User: The target is 3-aminobutyryl-CoA ammonia lyase from Eubacteriales: MSEQSVTFRYRMSDRDVFYGGGVVNGARSITLANEAANRLMAKVFQNTGHCIEVRKVRLYEPCFAGDYMEFMARVRKMEGNRAVLEVRSFKIIEVPENPPYPSSIDVLPEPLLSTVVQFVYETY
The starting binder is a nanobody: EVQLVESGGGLVQAGGSLRLSCVASGITVSSSPMAWYRQPPGNERDWVATINGDFTAYADSVKGRFTVSRDNAKNTLYLQMNSLEPEDTATYYCWDMKNRIWGQGTLVTVSS

This is the structural model for those sequences.
């Protein structure tokens, strides 16, 4: 990777689930992605600024309560005084379909892309 | 008075390397997010790279080829440019984001 990014990890919980079956609401994933964008703004610009647009939202692999996600944010480009940030999230650890124990987990050999979102922030 | 002075530009063959310097006075480069922009002939200024503390970000067109850094003791911002292409021909400016101050620019010409 030729540039630095802001990353954080988050374990999905029952509180993140909106529907039965343990599937996490996509809106919750976008909220967490925005947290990564806010952290990136502080790191790059010393100013969280104001998010003025959310664009190009793609929801790929769903996530469930118990899954461990990694959110990665980077600056995609600058449009005048506006920063276009891209956040991607990946499933990195999941709860097995039929766990032999309640606490069972599977570490995935490759992270699975779950969400891609662009946020546009005004900077200074 | 706050000033930013770029240097190190010149003519270089495609595939070559060049290091640009931006010496600051009246401010401390570590106190502000600093950036490099470039203006190709007849075009608008394009963002190249930003540095704030140890955190760096790059435009897609320069990733893996350019590296932004600074030397706080010399109050100087650097842009190391490797594997230069003719499309990199531009006047390069350093930019103090917090104080909103531009340097005067240094011309880089990359020939085929």
């Amino acid at each position: 990777m030729s540039e630095q990014s802001v990353t954080f990890r988050y374990r999905m919980s029952d509180r993140d689930v909106f529907y039965g079956g343990g599937v996490v609401n996509g809106a919750r994933s976008i909220t967490l992605a925005n947290e990564a964008a806010n952290r990136l703004m502080a790191k790059v610009f010393q100013n969280t600024g104001h998010c003025i647009e959310v664009r190009k939202v793609r929801l790929y692999e769903p996530c469930f309560a118990g899954d461990y996600m990694e959110f990665m944010a980077r600056v995609r480009k600058m449009e005048g005084n506006r920063a276009v940030l891209e956040v991607r999230s990946f499933k990195i650890i999941e709860v097995p379909e039929n766990p032999p124990y309640p606490s069972s987990i599977d570490v995935l050999p490759e992270p699975l892309l779950s969400t891609v979102v662009q946020f546009v922030y005004e900077t200074y | 008075e706050v000033q930013l002075v770029e240097s190190g530009g010149g003519l270089v063959q495609a595939g070559g390397s060049l290091r640009l310097s931006c010496v600051a006075s009246g401010i401390t480069v570590s106190s502000s997010p600093m950036a490099w922009y470039r203006q190709p002939p007849g075009n608008e200024r394009d963002w190249v790279a930003t540095i704030n503390g140890d955190f760096t970000a790059y435009a897609d067109s320069v990733k893996g080829r350019f590296t932004v850094s600074r030397d706080n003791a010399k109050n100087t911002l650097y842009l190391q440019m490797n594997s230069l292409e003719p499309e990199d021909t531009a006047t390069y400016y350093c930019w103090d984001m917090k104080n909103r101050i531009w340097g005067q620019g240094t011309l880089v010409t990359v020939s085929s």
Where do they meet?

Model: All structures and binding effects here are computed, with nothing measured experimentally. Numbering runs sequentially along each chain. The site spans the target's N-terminus, a helix end around Val44 and Phe45, the strand from Arg74 to Met78, and the terminal Tyr124. The binder uses its three CDR loops and part of its framework.

User: Is Tyr58Ile a neutral mutation for binding?

Model: No, it is predicted to be beneficial, and this variant becomes the parent, the design that further steps build on. In CDR2, tyrosine only grazes target Ser2, Glu3 and Val75, whereas isoleucine packs against Ser2 and Glu3. The compact side chain probably fits better beside the N-terminus.

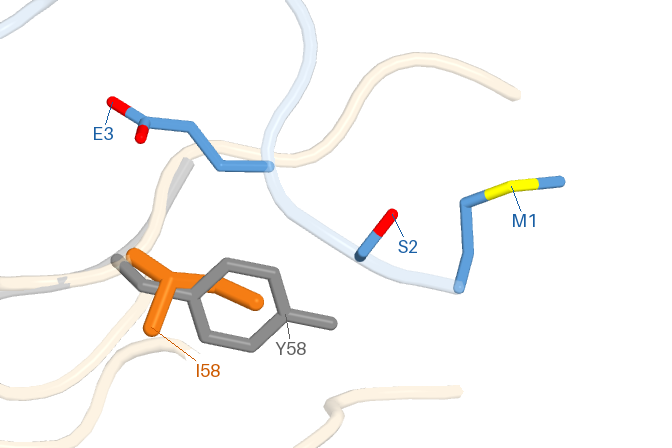
Tyr58Ile is shown with the old side chain gray, the new one orange, and target Met1, Ser2 and Glu3 blue. The close-ups each come from a single predicted structure, whose polar contacts are dashed; the discussion ignores those that don't recur across predictions.

User: Does Met97Trp enhance affinity, reduce it or leave it unchanged?

Model: It reduces predicted affinity, so the parent stays. This CDR3 methionine lies against target Phe45 and Tyr124. Tryptophan keeps Phe45 but trades Tyr124 for Thr123, and binder Asn52 loses its hydrogen bond to target Gln46. The bulky indole may displace the binder.

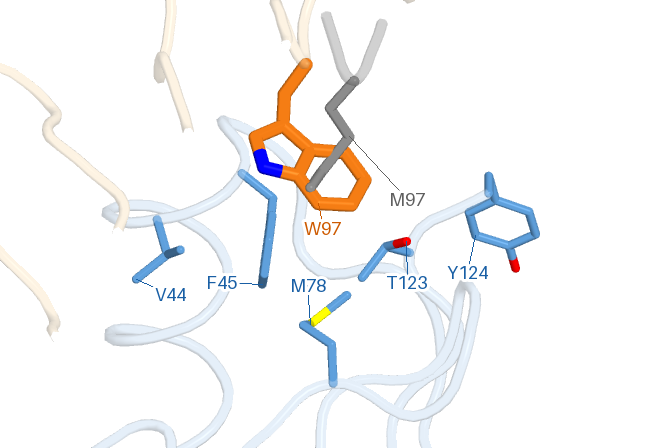
Met97Trp is shown with target Phe45, Thr123 and Tyr124.

User: Is Pro33Val a better binder than the parent?

Model: No, it is predicted to be far poorer. This CDR1 proline rests on target Phe45 and Gln46, and with valine no reliable pose emerges. Proline's ring may supply both packing and loop rigidity.

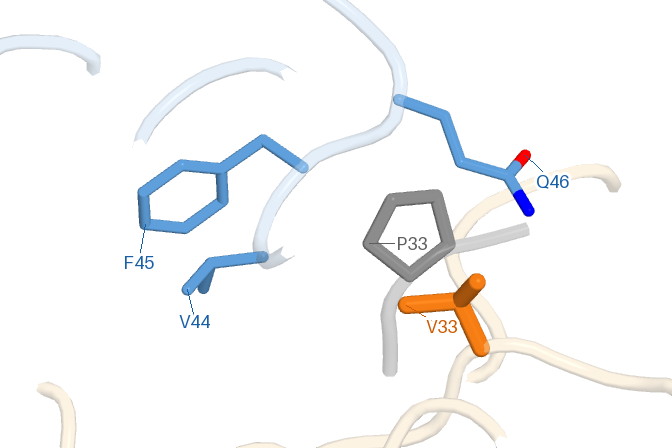
Pro33Val appears beside target Val44, Phe45 and Gln46.

User: True or false: Ser31Pro binds less tightly than the parent.

Model: True, much less tightly in the prediction. Ser31 in CDR1 only brushes target Gln46, yet the variant cannot be placed confidently. So slight a contact explains little; proline may distort the loop.

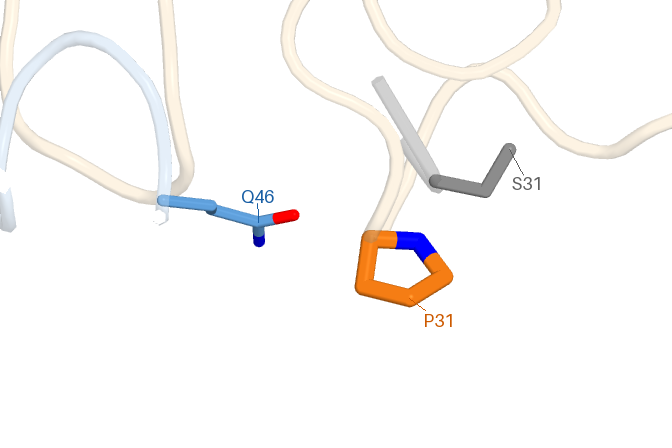
Ser31Pro appears beside target Gln46.

User: Is Ala57Val neutral?

Model: No, it improves predicted binding and joins the parent. Alanine in CDR2 touches target Val75, while valine also reaches Gln4, plausibly filling a small gap. Elsewhere, binder Tyr37 gains a hydrogen bond to the backbone of target Gly80, and binder Trp95 settles against that glycine.

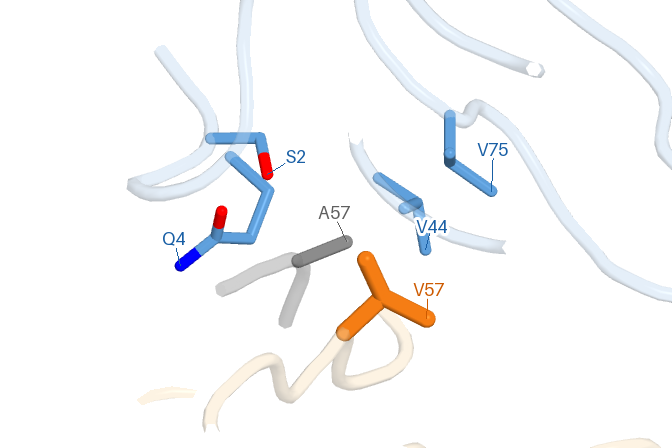
Ala57Val is drawn with target Gln4, Val44 and Val75.

User: How would you classify Pro33Leu with Trp95Arg?

Model: As strongly affinity-reducing, by prediction. The parent sets Pro33 against target Phe45 and Tyr124, and CDR3's Trp95 against target Gly80. The variant has no dependable pose, and either lost ring could be responsible.

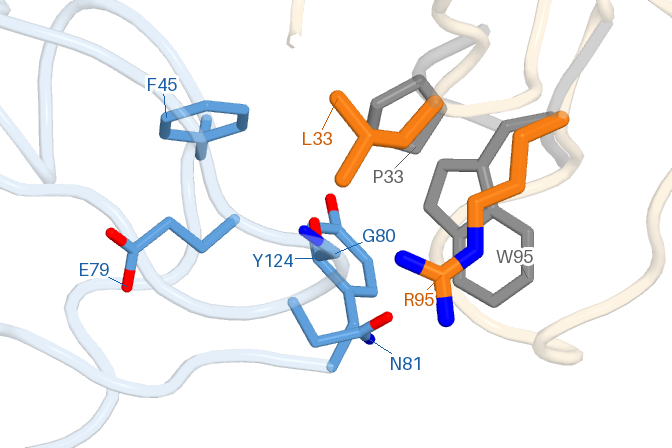
Pro33Leu and Trp95Arg are overlaid on the parent's pose near target Phe45, Gly80 and Tyr124.

User: Does Phe55Leu with Thr56Ala make a better binder?

Model: No, the modelled binding is poorer. In CDR2, leucine keeps phenylalanine's contacts with target Gln4 and Lys43 but loses Val44. Ala56 makes a backbone hydrogen bond with target Gln4, which threonine only skims. The contacts with target Gly80 disappear, which may matter, though neither mutation is isolated.

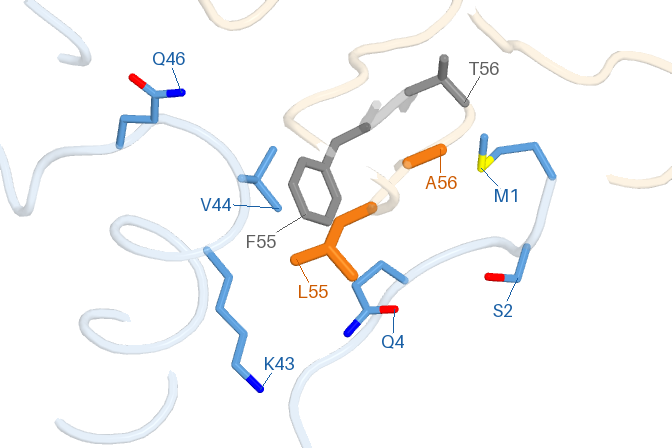
Phe55Leu and Thr56Ala are shown with target Gln4, Lys43 and Val44.

User: True or false: Asn52Asp with Arg100His weakens binding.

Model: True, predicted binding falls sharply, with no trustworthy pose. Asn52 in CDR2 hydrogen-bonds to target Gln46 and the Val44 backbone. Arg100 in CDR3 touches target Asn81 and bonds to the Tyr124 backbone. Aspartate lacks asparagine's donor group and histidine lacks arginine's reach, so either could contribute.

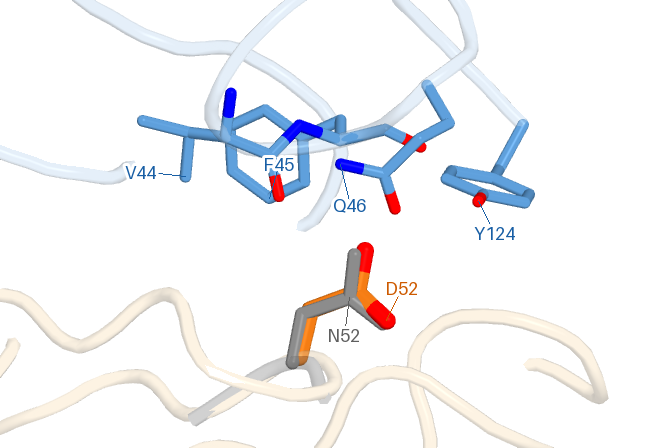
Asn52Asp is overlaid on the parent's pose near target Val44 and Gln46.

User: Is Pro33Phe with Val57Ile a neutral step?

Model: No, it is predicted to be very detrimental. Position 33 keeps target Phe45 but loses Tyr124, and position 57 keeps target Val75 but loses Gln4. Both side chains grow yet shed contacts, suggesting limited room.

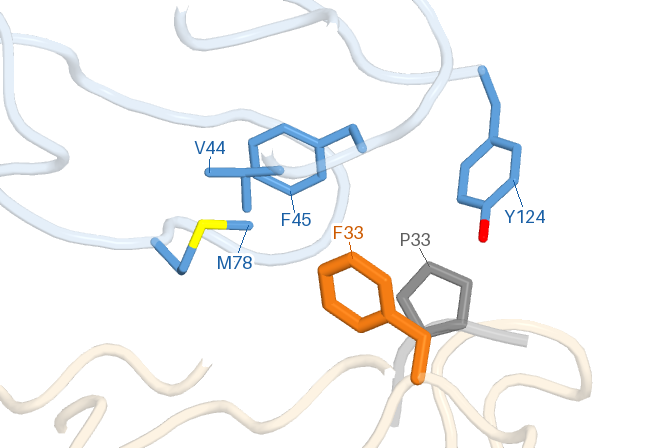
Pro33Phe is drawn with target Phe45 and Tyr124.

User: Classify the effect of Pro33Glu with Arg100Tyr on affinity.

Model: Computed affinity is greatly reduced, and the pose is uncertain. Glutamate brings charge where proline meets target Phe45 and Tyr124, while tyrosine may not reproduce arginine's bond to the target backbone. Their effects cannot be separated.

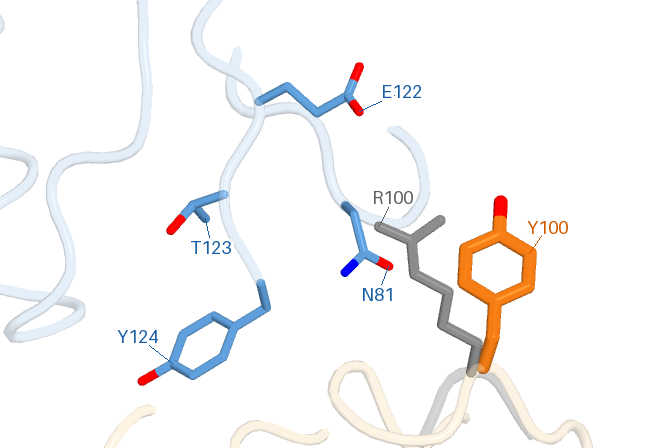
Arg100Tyr is overlaid on the parent's pose near target Asn81 and Tyr124.

User: Is Asn52Val with Arg100Phe better than the parent?

Model: No, it is expected to bind far more poorly and has no reliable placement. Neither new side chain can form the parent's hydrogen bonds to target Val44, Gln46 and Tyr124, which is a plausible cause.

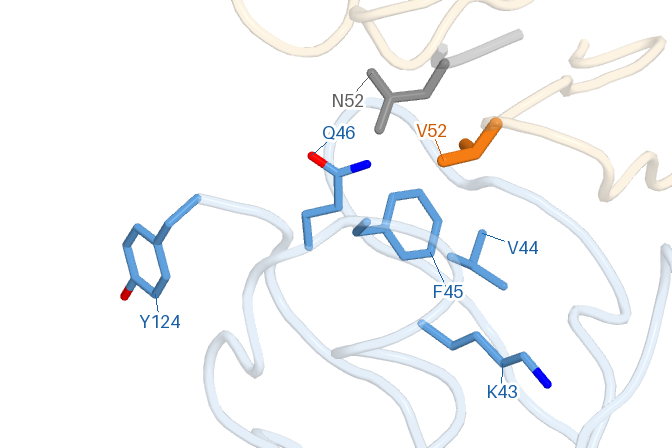
Asn52Val appears with target Lys43, Val44 and Gln46.

User: True or false: Val57Ala with Met97Phe binds less tightly.

Model: True, by a wide predicted margin. Alanine gives up valine's packing against target Gln4 and Val75. In this parent, Met97 touches target Phe45, Met78, Asn81 and Tyr124, while phenylalanine meets Phe45 and Gln46. Undoing the earlier gain at 57 probably contributes.

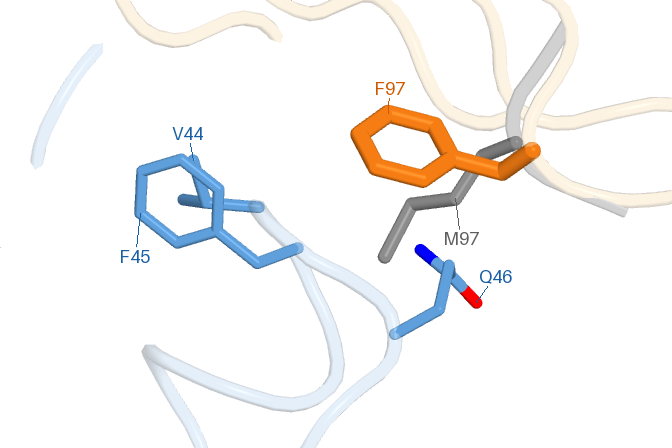
Met97Phe is shown near target Phe45 and Gln46, with the parent overlaid on the variant's pose.

User: Is Phe55Ser neutral for binding?

Model: Yes, about neutral in the prediction, and the parent stays. Serine retains target Gln4 and Val44 while losing Lys43, so the aromatic ring appears dispensable.

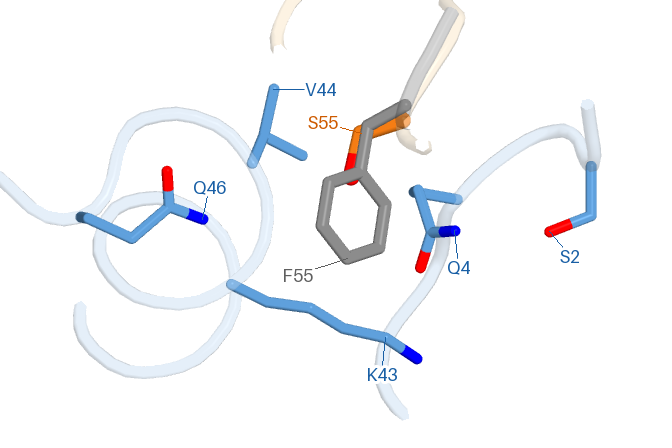
Phe55Ser is drawn with target Gln4, Lys43 and Val44.

User: Is Thr56Asp affinity-enhancing, affinity-reducing or neutral?

Model: Affinity-reducing, as modelled. Threonine grazes target Gln4, and aspartate only skims Met1, Ser2 and Gln4, which explains little. The cost may lie elsewhere, as binder Pro33, Trp95 and Met97 lose target Tyr124, Gly80 and Met78, respectively.

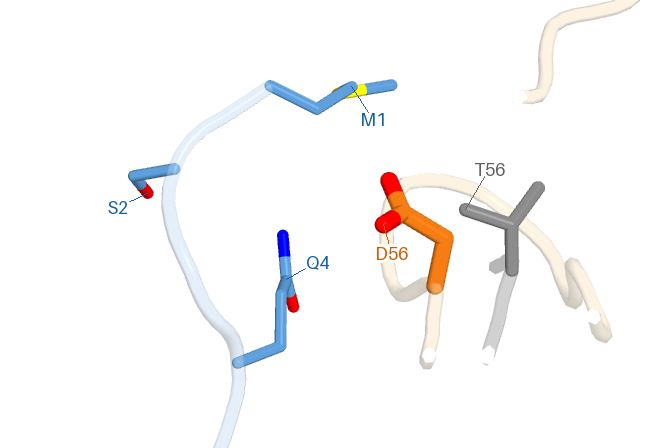
Thr56Asp appears beside target Met1, Ser2 and Gln4.

User: Does Phe55Asp with Val57Phe bind better than the parent?

Model: No, the prediction is far poorer, without a credible pose. Phe55 contacts target Gln4, Lys43 and Val44, and Val57 contacts target Gln4 and Val75. Charge at 55, crowding at 57 or both might disrupt this patch.

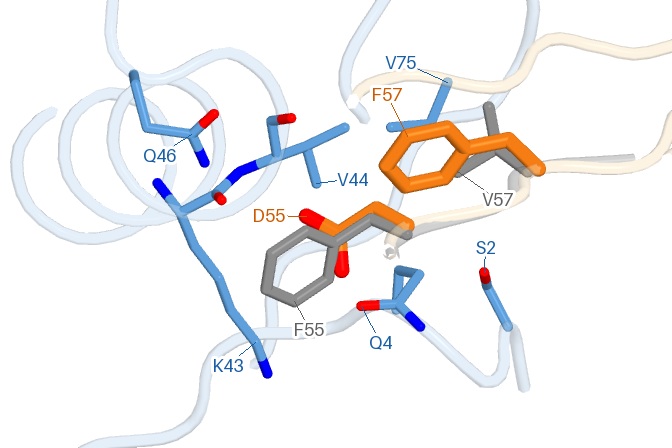
Phe55Asp and Val57Phe are overlaid on the parent's pose near target Gln4, Val44 and Val75.

User: True or false: Thr56Ala with Met97Phe loosens binding.

Model: False; predicted binding tightens, and both mutations enter the parent. Ala56 hydrogen-bonds through its backbone to target Gln4, which threonine hardly reaches. Phe97 keeps methionine's contacts with target Phe45, Met78 and Tyr124, a hydrophobic cluster that plausibly suits a phenyl ring, although Asn81 is lost. Each mutation also occurs in a poorer pair, so their partners seem to matter, and neither earns the credit alone.

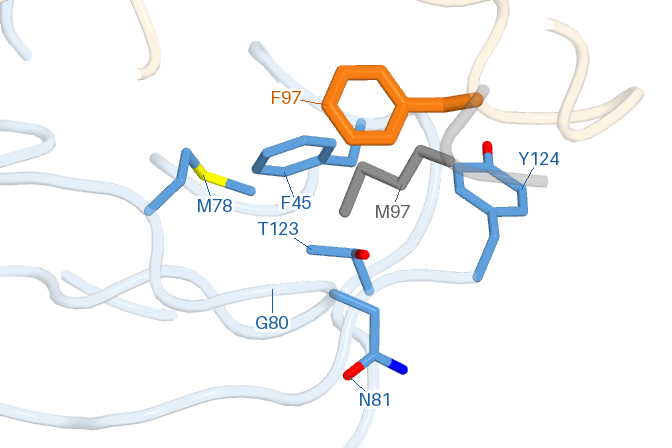
Met97Phe is shown with target Phe45, Met78 and Tyr124.

User: Is Phe55Ala with Ala56Tyr neutral?

Model: Yes, predicted binding is roughly equal, so the parent is kept. In this parent, Phe55 spans target Gln4 to Val6, Leu40, Lys43 and Val44, whereas alanine retains only Gln4. Tyr56 keeps a backbone bond with target Gln4, lies along Met1 to Glu3, and bonds to the Met1 and Glu3 backbones. Gains and losses may cancel.

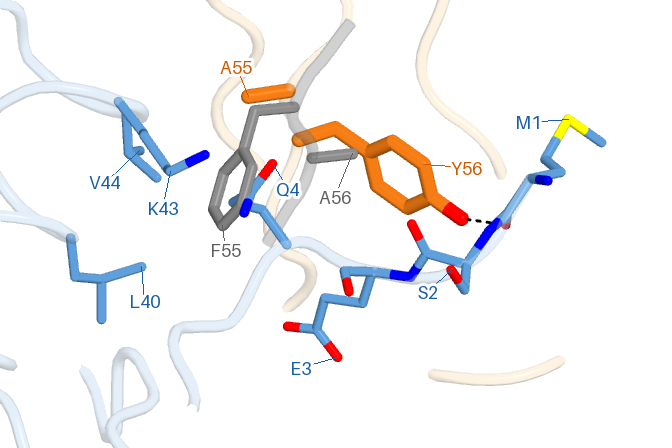
Phe55Ala and Ala56Tyr appear with target Met1, Glu3, Gln4 and Lys43.

User: Which design is best overall?

Model: The one carrying Thr56Ala, Ala57Val, Tyr58Ile and Met97Phe, which has a confidently modelled interface and far better predicted binding than the start: EVQLVESGGGLVQAGGSLRLSCVASGITVSSSPMAWYRQPPGNERDWVATINGDFAVIADSVKGRFTVSRDNAKNTLYLQMNSLEPEDTATYYCWDFKNRIWGQGTLVTVSS

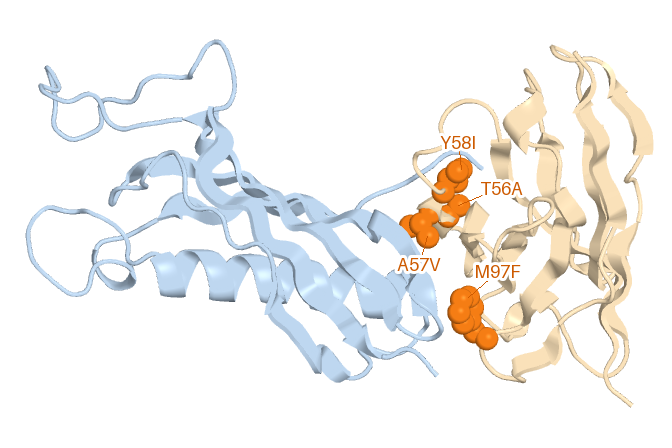
The whole complex shows the target in pale blue and the binder in pale orange, with mutated side chains as orange spheres.

User: What does this target want from a binder?

Model: The predictions favor compact nonpolar residues in CDR2: isoleucine at 58 against target Ser2 and Glu3, and valine at 57 against target Val44 and Val75. They also favor alanine at 56, backbone-bonded to target Gln4, together with phenylalanine at 97 against target Phe45, Met78 and Tyr124.

They support keeping binder Pro33 against target Phe45, along with the hydrogen-bonding Asn52 and Arg100, although those two change only in pairs. Framework Trp47 and Asp60 contact the target's strand but remain untested. Binder position 55 is more permissive and accepts serine.

The predictions argue against replacing Pro33, and against proline at 31, aspartate at 56 and tryptophan at 97. Side chains larger than valine at 57 also look unfavorable, though that evidence comes only from paired mutations.